User: Here are a bacterial endonuclease, possibly just one domain of it, and a nanobody designed against it.

Target: MNKYYVYIMASLSGTLYTGVTDDLERRVFEHQSKLIPGFSSKYNTTRLVYYEETGDVKEAINREKQIKS

Starting nanobody: QVQLQESGGGLVQAGGSLRLSCAASGRGVSTAPLGWFRQAPGKEREFVATVSWTGSTTVYADFVKGRFTLSRDNAKNMVYLQMNSLKPEDTAVYYCGAILGDGGGSPSGLTTYWGQGTQVTVSS

The two are predicted to dock like this:
Amino acid sequence: MNKYYVYIMASLSGTLYTGVTDDLERRVFEHQSKLIPGFSSKYNTTRLVYYEETGDVKEAINREKQIKS
Amino acid sequence: QVQLQESGGGLVQAGGSLRLSCAASGRGVSTAPLGWFRQAPGKEREFVATVSWTGSTTVYADFVKGRFTLSRDNAKNMVYLQMNSLKPEDTAVYYCGAILGDGGGSPSGLTTYWGQGTQVTVSS
């Protein structure tokens, strides 16, 4: 059974980043190590402040859009 | 329009407990991430906890260390923060927040909408 996550990272100053992933722990580590190109190194979005899980990648993508709408 | 109204703050001795409540209303809040942030005088606002719209997933800041419990009642559009084992360092204005789209003004297109805050003061 596959699991997908909609997650939100934050900087100390409150800048937010949202994404979808199938490996939340690895993606959080990549943000903290600033391995994700551009955004995390520019805005220091190293703190996980939210996630939710689903078994359907299309639902995860729809949830990301809904939160941003 | 998003509206958030906090209540339940007050003065309590170290080791004591308080329960904060937040009434959320407006477009998008029923499915939005909701949570609590806090701000002590002279410091930046910091993350405390968030909860998913189903109530199934909760994220806590590291400093919480099991002392706070966040819950959500979608039927009433309420969010509650139970704070136990309070320390003087927990003294702050506590804000209820909703994470929603901002219409494209920020780099991610997301921002946090805040209530007016409720003061929590923990005396030693």

Where does the nanobody sit?

Reply: It covers target strands carrying Ile8, Leu16, Thr18 and Val49 to Tyr51, plus helical residues including Phe39, Tyr43, Arg63 and Ile67. Numbering runs sequentially along each chain, not by an antibody scheme. Nothing here is measured: the structures are computed, and each effect is judged by how a prediction rates the interface. Every round makes swaps in the nanobody and is compared with the parent sequence, the best design so far.

User: What does p.Thr31Lys + p.Leu110Tyr do?

Reply: Predicted affinity falls sharply. In the parent, CDR1's Thr31 hydrogen-bonds to target Arg63 and Gln66, while CDR3's Leu110 rests against target Leu16, Thr18, Ile67 and Lys68. The variant has no reliable placement. Lysine may be repelled by that arginine, or tyrosine may be too bulky.

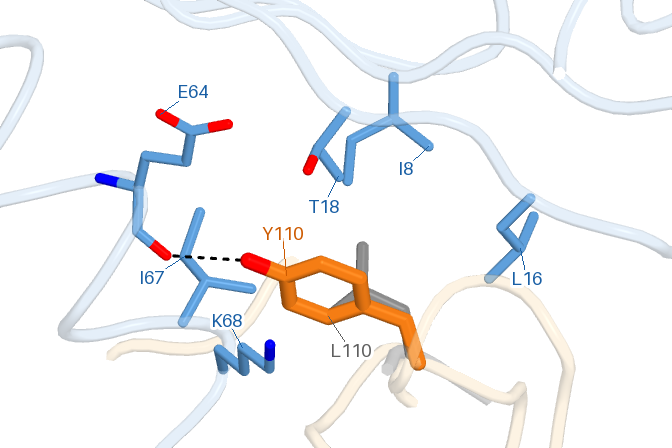
The p.Leu110Tyr swap near target Leu16, Thr18 and Ile67, with the old side chain gray, the new one orange and target residues blue. Dashes in these pictures mark polar contacts in a single prediction; the text follows the consensus of the predictions, so the two can differ.

User: And p.Thr31Glu + p.Pro107Ser?

Reply: This is expected to be a weaker binder. Glu31 keeps the backbone bond to target Arg63 but loses Gln66. In CDR3, Ser107 bonds to the target's Thr18 backbone, giving up proline's packing against Phe39 and Tyr43. New contacts from nanobody Trp53 and Leu110 apparently cannot compensate.

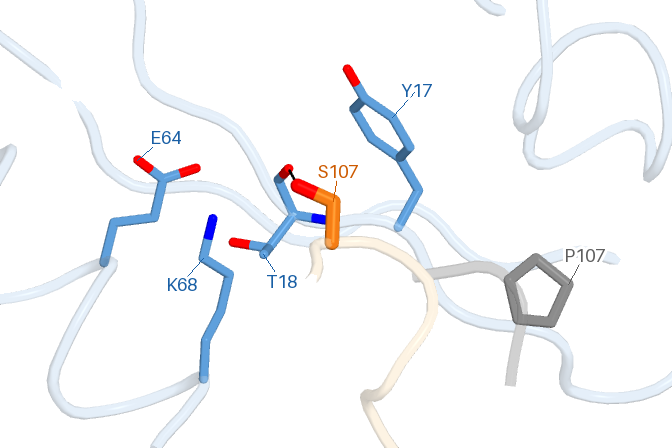
The p.Pro107Ser swap near target Tyr17 and Thr18, with the old binder laid onto the new pose.

User: How about p.Ile99Phe + p.Leu110Ile, both in CDR3?

Reply: Predicted affinity rises, and this becomes the parent sequence. Ile99 touches only target Ile8, whereas Phe99 also reaches Leu16, Val49 and Tyr50. Ile110 keeps target Leu16 and Thr18, trading Ile67 and Lys68 for Ile8. Together they probably cover this greasy strand surface better, though their shares cannot be separated.

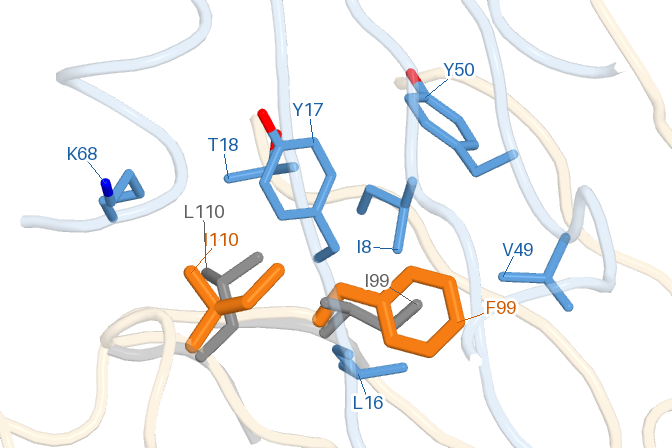
The p.Ile99Phe + p.Leu110Ile swaps near target Ile8, Leu16 and Val49.

User: What happens with p.Ile110Gln?

Reply: A weaker binder is expected. Glutamine hydrogen-bonds to both the side chain and backbone of target Thr18 and touches Leu16 and Lys68, but loses Ile8. Nanobody Gly101 also gains a backbone bond to target Ser69. Extra hydrogen bonds seem a poor exchange for nonpolar packing here.

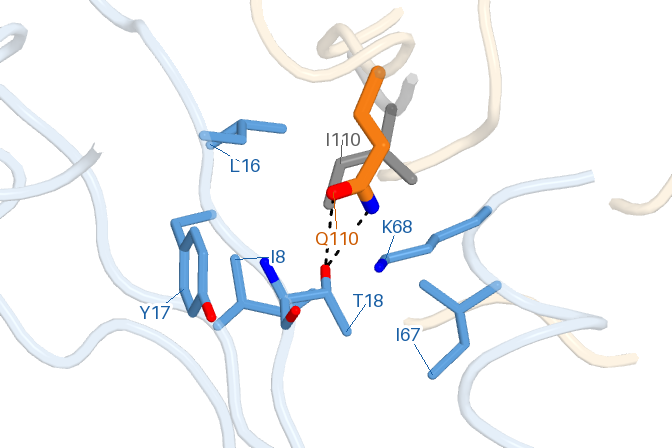
The p.Ile110Gln swap near target Ile8, Leu16 and Thr18.

User: And p.Ser52Trp, in CDR2?

Reply: Predicted affinity drops steeply. The small serine lies against target Tyr50, and with tryptophan the complex cannot be modelled with confidence. There is probably no room for the double ring.

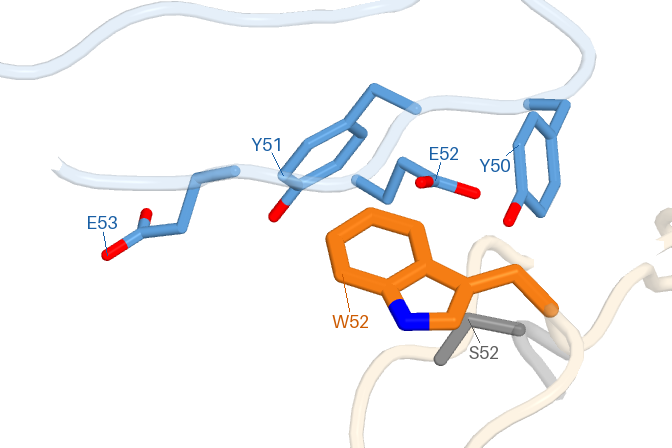
The p.Ser52Trp swap near target Tyr50 and Tyr51, with the variant laid onto the earlier pose.

User: What about p.Pro33Tyr + p.Thr57Ile?

Reply: The pair is expected to bind far more weakly. CDR1's Pro33 nestles against target Tyr50 and Ile67, and CDR2's Thr57 against Tyr51. No dependable pose emerges after the swaps. Tyrosine may crowd proline's spot, but either change could be responsible.

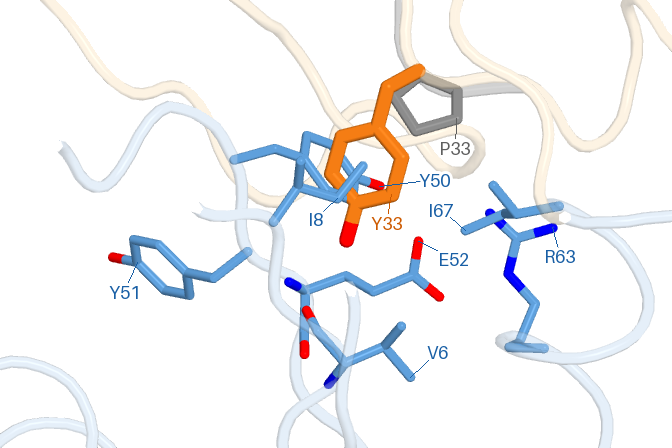
The p.Pro33Tyr swap near target Tyr50 and Ile67, with the variant laid onto the earlier pose.

User: How does p.Gly101Asp fare?

Reply: It brings a large fall in predicted affinity. This CDR3 glycine makes a backbone-to-backbone hydrogen bond with target Ile67, while the aspartate variant has no convincing placement. That close approach may need glycine's flexibility or its lack of a side chain.

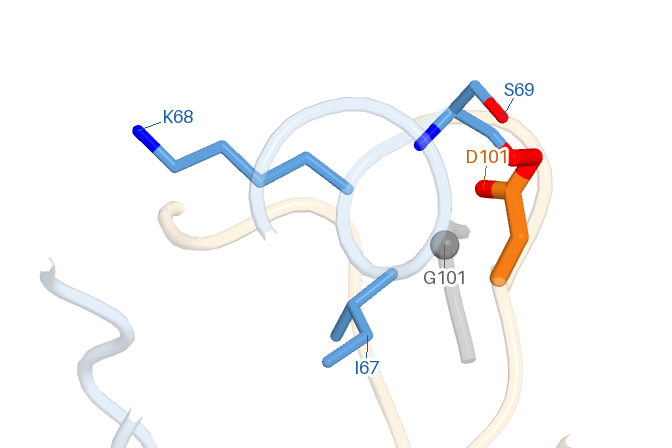
The p.Gly101Asp swap near target Ile67, Lys68 and Ser69.

User: And p.Pro33Trp alone?

Reply: A much weaker binder is expected, and its pose is uncertain. Proline's space by target Tyr50 and Ile67 appears too tight for a large aromatic, or the loop may need proline's rigidity. Both readings fit the tyrosine round too.

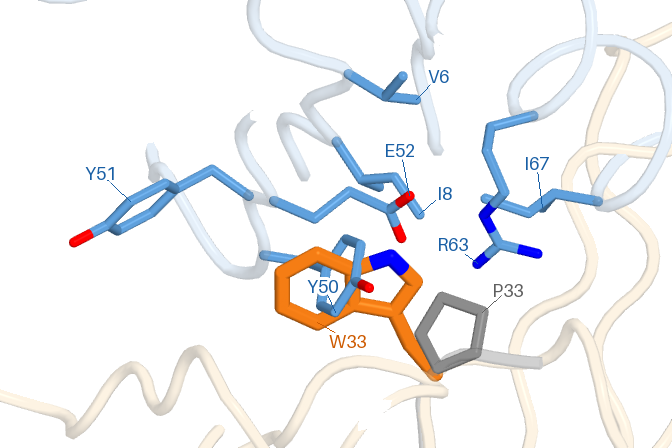
The p.Pro33Trp swap near target Tyr50 and Ile67, with the variant laid onto the earlier pose.

User: What comes of p.Ser108Gly + p.Ile110Gly?

Reply: Predicted affinity plunges. The parent's Ser108 bonds to the target's Leu16 backbone and touches Phe39, while its Ile110 covers target Ile8, Leu16 and Thr18. Two glycines remove those side chains and probably loosen CDR3, which could explain why no trustworthy pose remains.

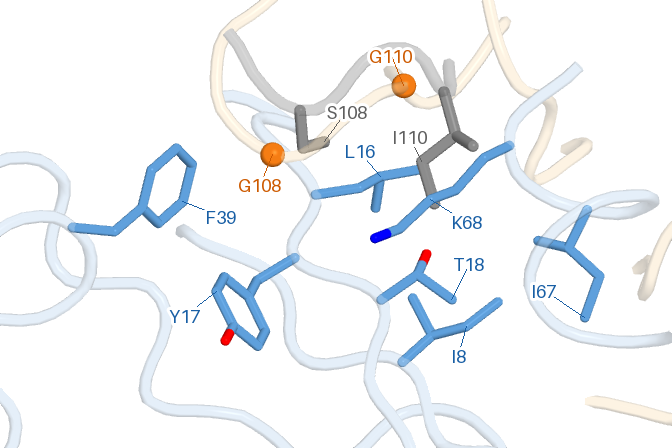
The p.Ser108Gly + p.Ile110Gly swaps near target Ile8, Leu16 and Phe39.

User: And p.Thr58Tyr, in CDR2?

Reply: Predicted affinity is essentially unchanged, so the parent stays. Thr58 has no consistent target contact, and tyrosine only grazes target Tyr51. Nanobody Thr57 gains a bond to that residue's backbone, without evident benefit.

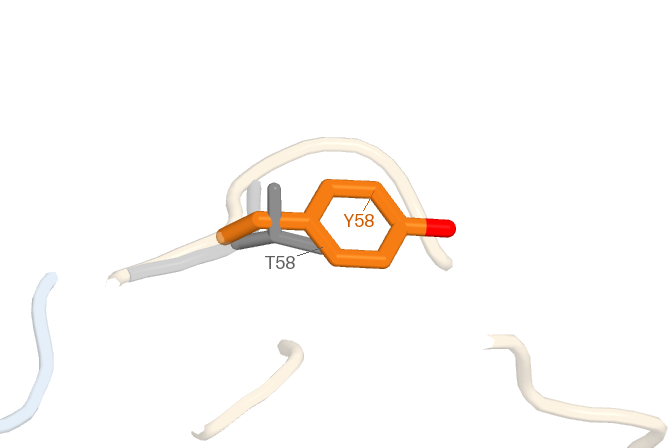
The p.Thr58Tyr swap, with no target residue close enough to draw.

User: What about p.Ser108Phe + p.Thr112Ile, in CDR3?

Reply: This is expected to be a stronger binder, and both swaps carry forward. Phe108 gives up serine's hydrogen bond but spreads across target Thr15, Leu16, Tyr17, Phe39 and Tyr43, and its backbone bonds to Lys68. Ile112 packs against target Leu16, which threonine only brushes. Nanobody Thr50 gains contact with target Tyr50 as Phe99 loses it. More buried nonpolar surface plausibly explains the pair's gain.

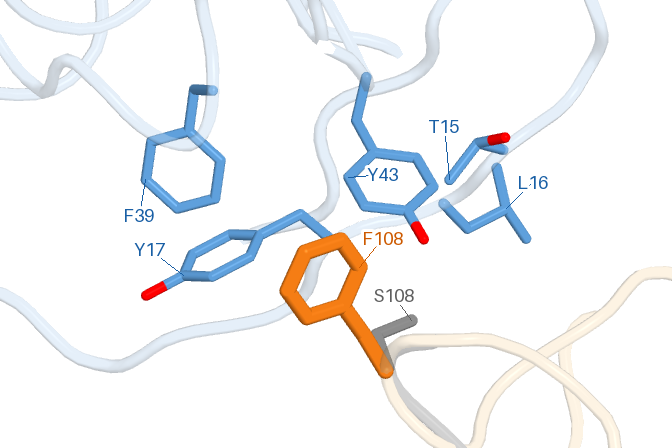
The p.Ser108Phe swap near target Tyr17, Phe39 and Tyr43.

User: How does p.Thr57Trp do?

Reply: Predicted affinity rises, making this the parent sequence. Threonine meets only target Tyr51, while tryptophan extends along Tyr51, Glu52 and Glu53. This stretch of strand seems open enough for a broad ring to lie against it.

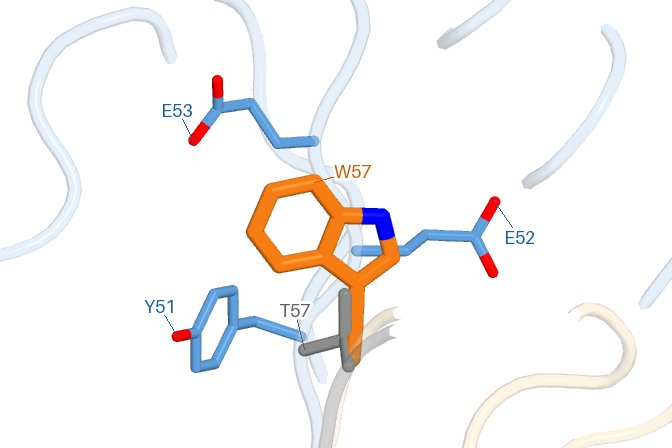
The p.Thr57Trp swap near target Tyr51, Glu52 and Glu53.

User: And p.Thr31Gln + p.Ile112Val?

Reply: Weaker binding is predicted. Gln31 retains the backbone bond to target Arg63 but lacks threonine's packing against Gln66. Val112, one carbon smaller than isoleucine, scarcely reaches target Leu16. Either loss may matter.

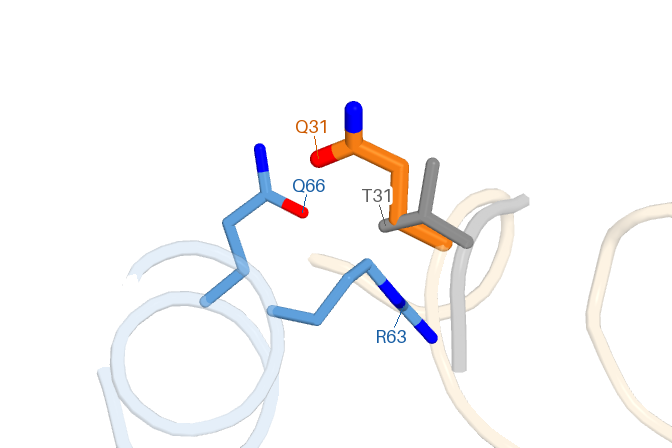
The p.Thr31Gln swap near target Arg63 and Gln66.

User: What does p.Thr31Leu + p.Phe108Tyr give?

Reply: Predicted affinity falls. Leu31 likewise keeps target Arg63 and loses Gln66. Tyr108 holds only target Tyr17 and Phe39, and nanobody Ile110 slips off target Ile8 and Thr18. The added hydroxyl may displace CDR3, though its effect is not isolated.

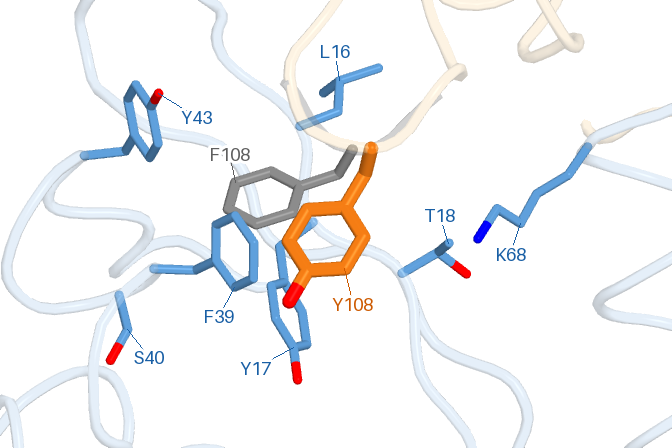
The p.Phe108Tyr swap near target Tyr17, Phe39 and Tyr43.

User: How about p.Thr50Leu + p.Trp57Arg, both in CDR2?

Reply: The variant is expected to be a far weaker binder, with no reliable docking. Thr50 bonds to the target's Val49 backbone and packs against Val49 and Tyr50, and leucine lacks the hydroxyl for that bond. Arginine might seem suited to target Glu52 and Glu53, but it removes tryptophan's broad ring. Either swap could account for the drop.

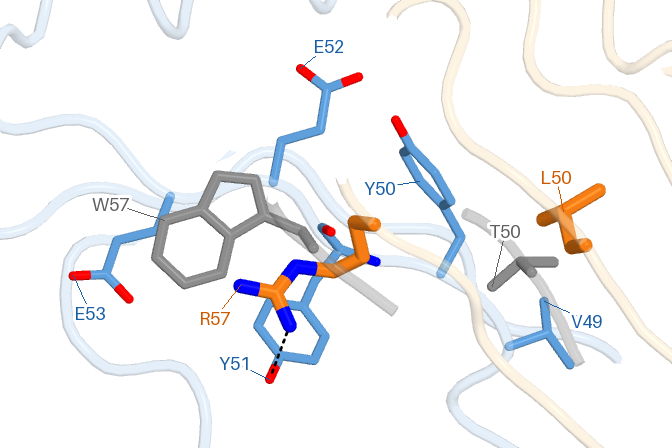
The p.Thr50Leu + p.Trp57Arg swaps along target Val49 to Glu53.

User: And p.Ile112Leu?

Reply: Predicted affinity declines. Leucine matches isoleucine in size, yet hardly touches target Leu16, much like valine and threonine. Isoleucine's combination of length and branching appears to make that contact.

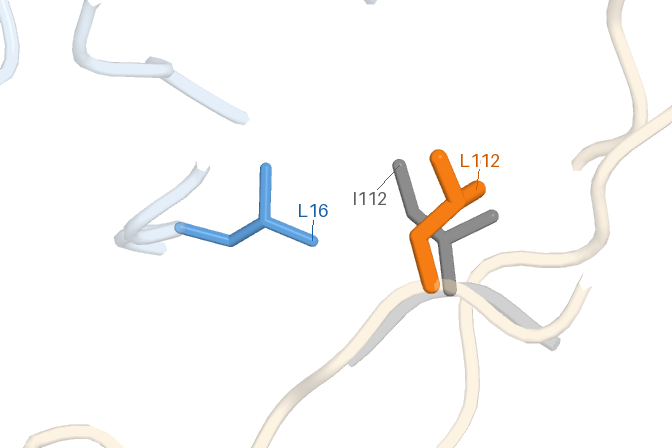
The p.Ile112Leu swap beside target Leu16.

User: What happens with p.Phe99Trp + p.Gly109Val?

Reply: Much weaker binding is expected. The parent's Phe99 fits against target Ile8, Leu16 and Val49, and its Gly109 skims target Lys68. The variant's pose is unresolved. Tryptophan could overfill the patch, or valine could strain CDR3.

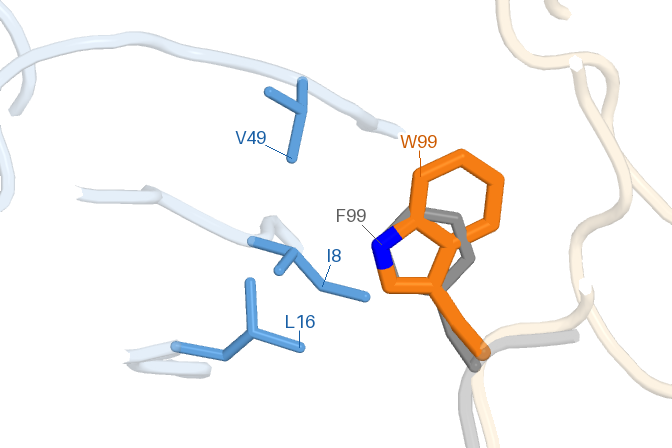
The p.Phe99Trp swap near target Ile8, Leu16 and Val49.

User: And p.Thr31Asn?

Reply: This is expected to be a weaker binder. Asparagine preserves the backbone bond to target Arg63 but loses Gln66, and nanobody Trp53 gains contact with Arg63. As a lone swap, it suggests that threonine's fit against target Gln66 matters in itself.

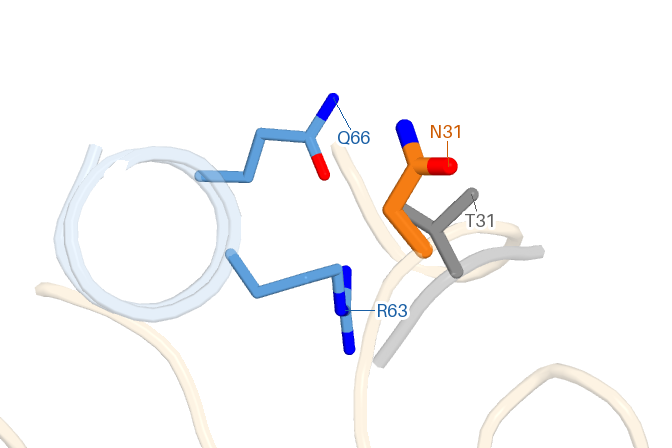
The p.Thr31Asn swap near target Arg63 and Gln66.

User: Which design comes out best overall?

Reply: It carries p.Thr57Trp + p.Ile99Phe + p.Ser108Phe + p.Leu110Ile + p.Thr112Ile. It is expected to bind much more strongly than the start, and its interface is modelled with confidence.

Final nanobody: QVQLQESGGGLVQAGGSLRLSCAASGRGVSTAPLGWFRQAPGKEREFVATVSWTGSWTVYADFVKGRFTLSRDNAKNMVYLQMNSLKPEDTAVYYCGAFLGDGGGSPFGITIYWGQGTQVTVSS

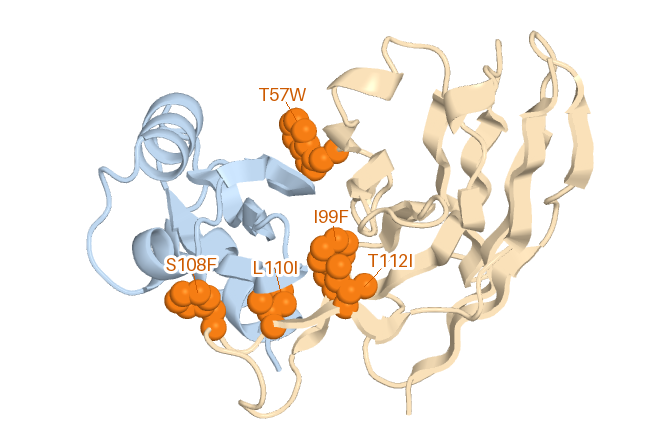
The whole final complex, target pale blue and binder pale orange, with side chains that differ from the start as orange spheres.

User: So what does this target want from a binder?

Reply: The predictions favor closely fitted nonpolar packing. In CDR3, that means Phe99, Ile110 and Ile112 around target Leu16, with the first two also reaching Ile8, and Phe108 against the target aromatics Tyr17, Phe39 and Tyr43. In CDR2, they favor a broad Trp57 along target Tyr51 to Glu53, while nanobody Phe47 and Val59 remain against target Val49.

They also favor keeping the nanobody's compact residues: Thr31 at target Arg63 and Gln66, Pro33 and Ser52 at target Tyr50, and Gly101 at the target's Ile67 backbone. Nanobody Thr50 and Pro107 look worth keeping too, although they are changed only in pairs.

The things to avoid in the nanobody are large rings at 33 or 52, aspartate at 101, glutamine in place of packing at 110, and stripping 108 and 110 down to glycine. Even leucine for isoleucine at 112 lowers predicted affinity, so shape appears to count as much as greasiness.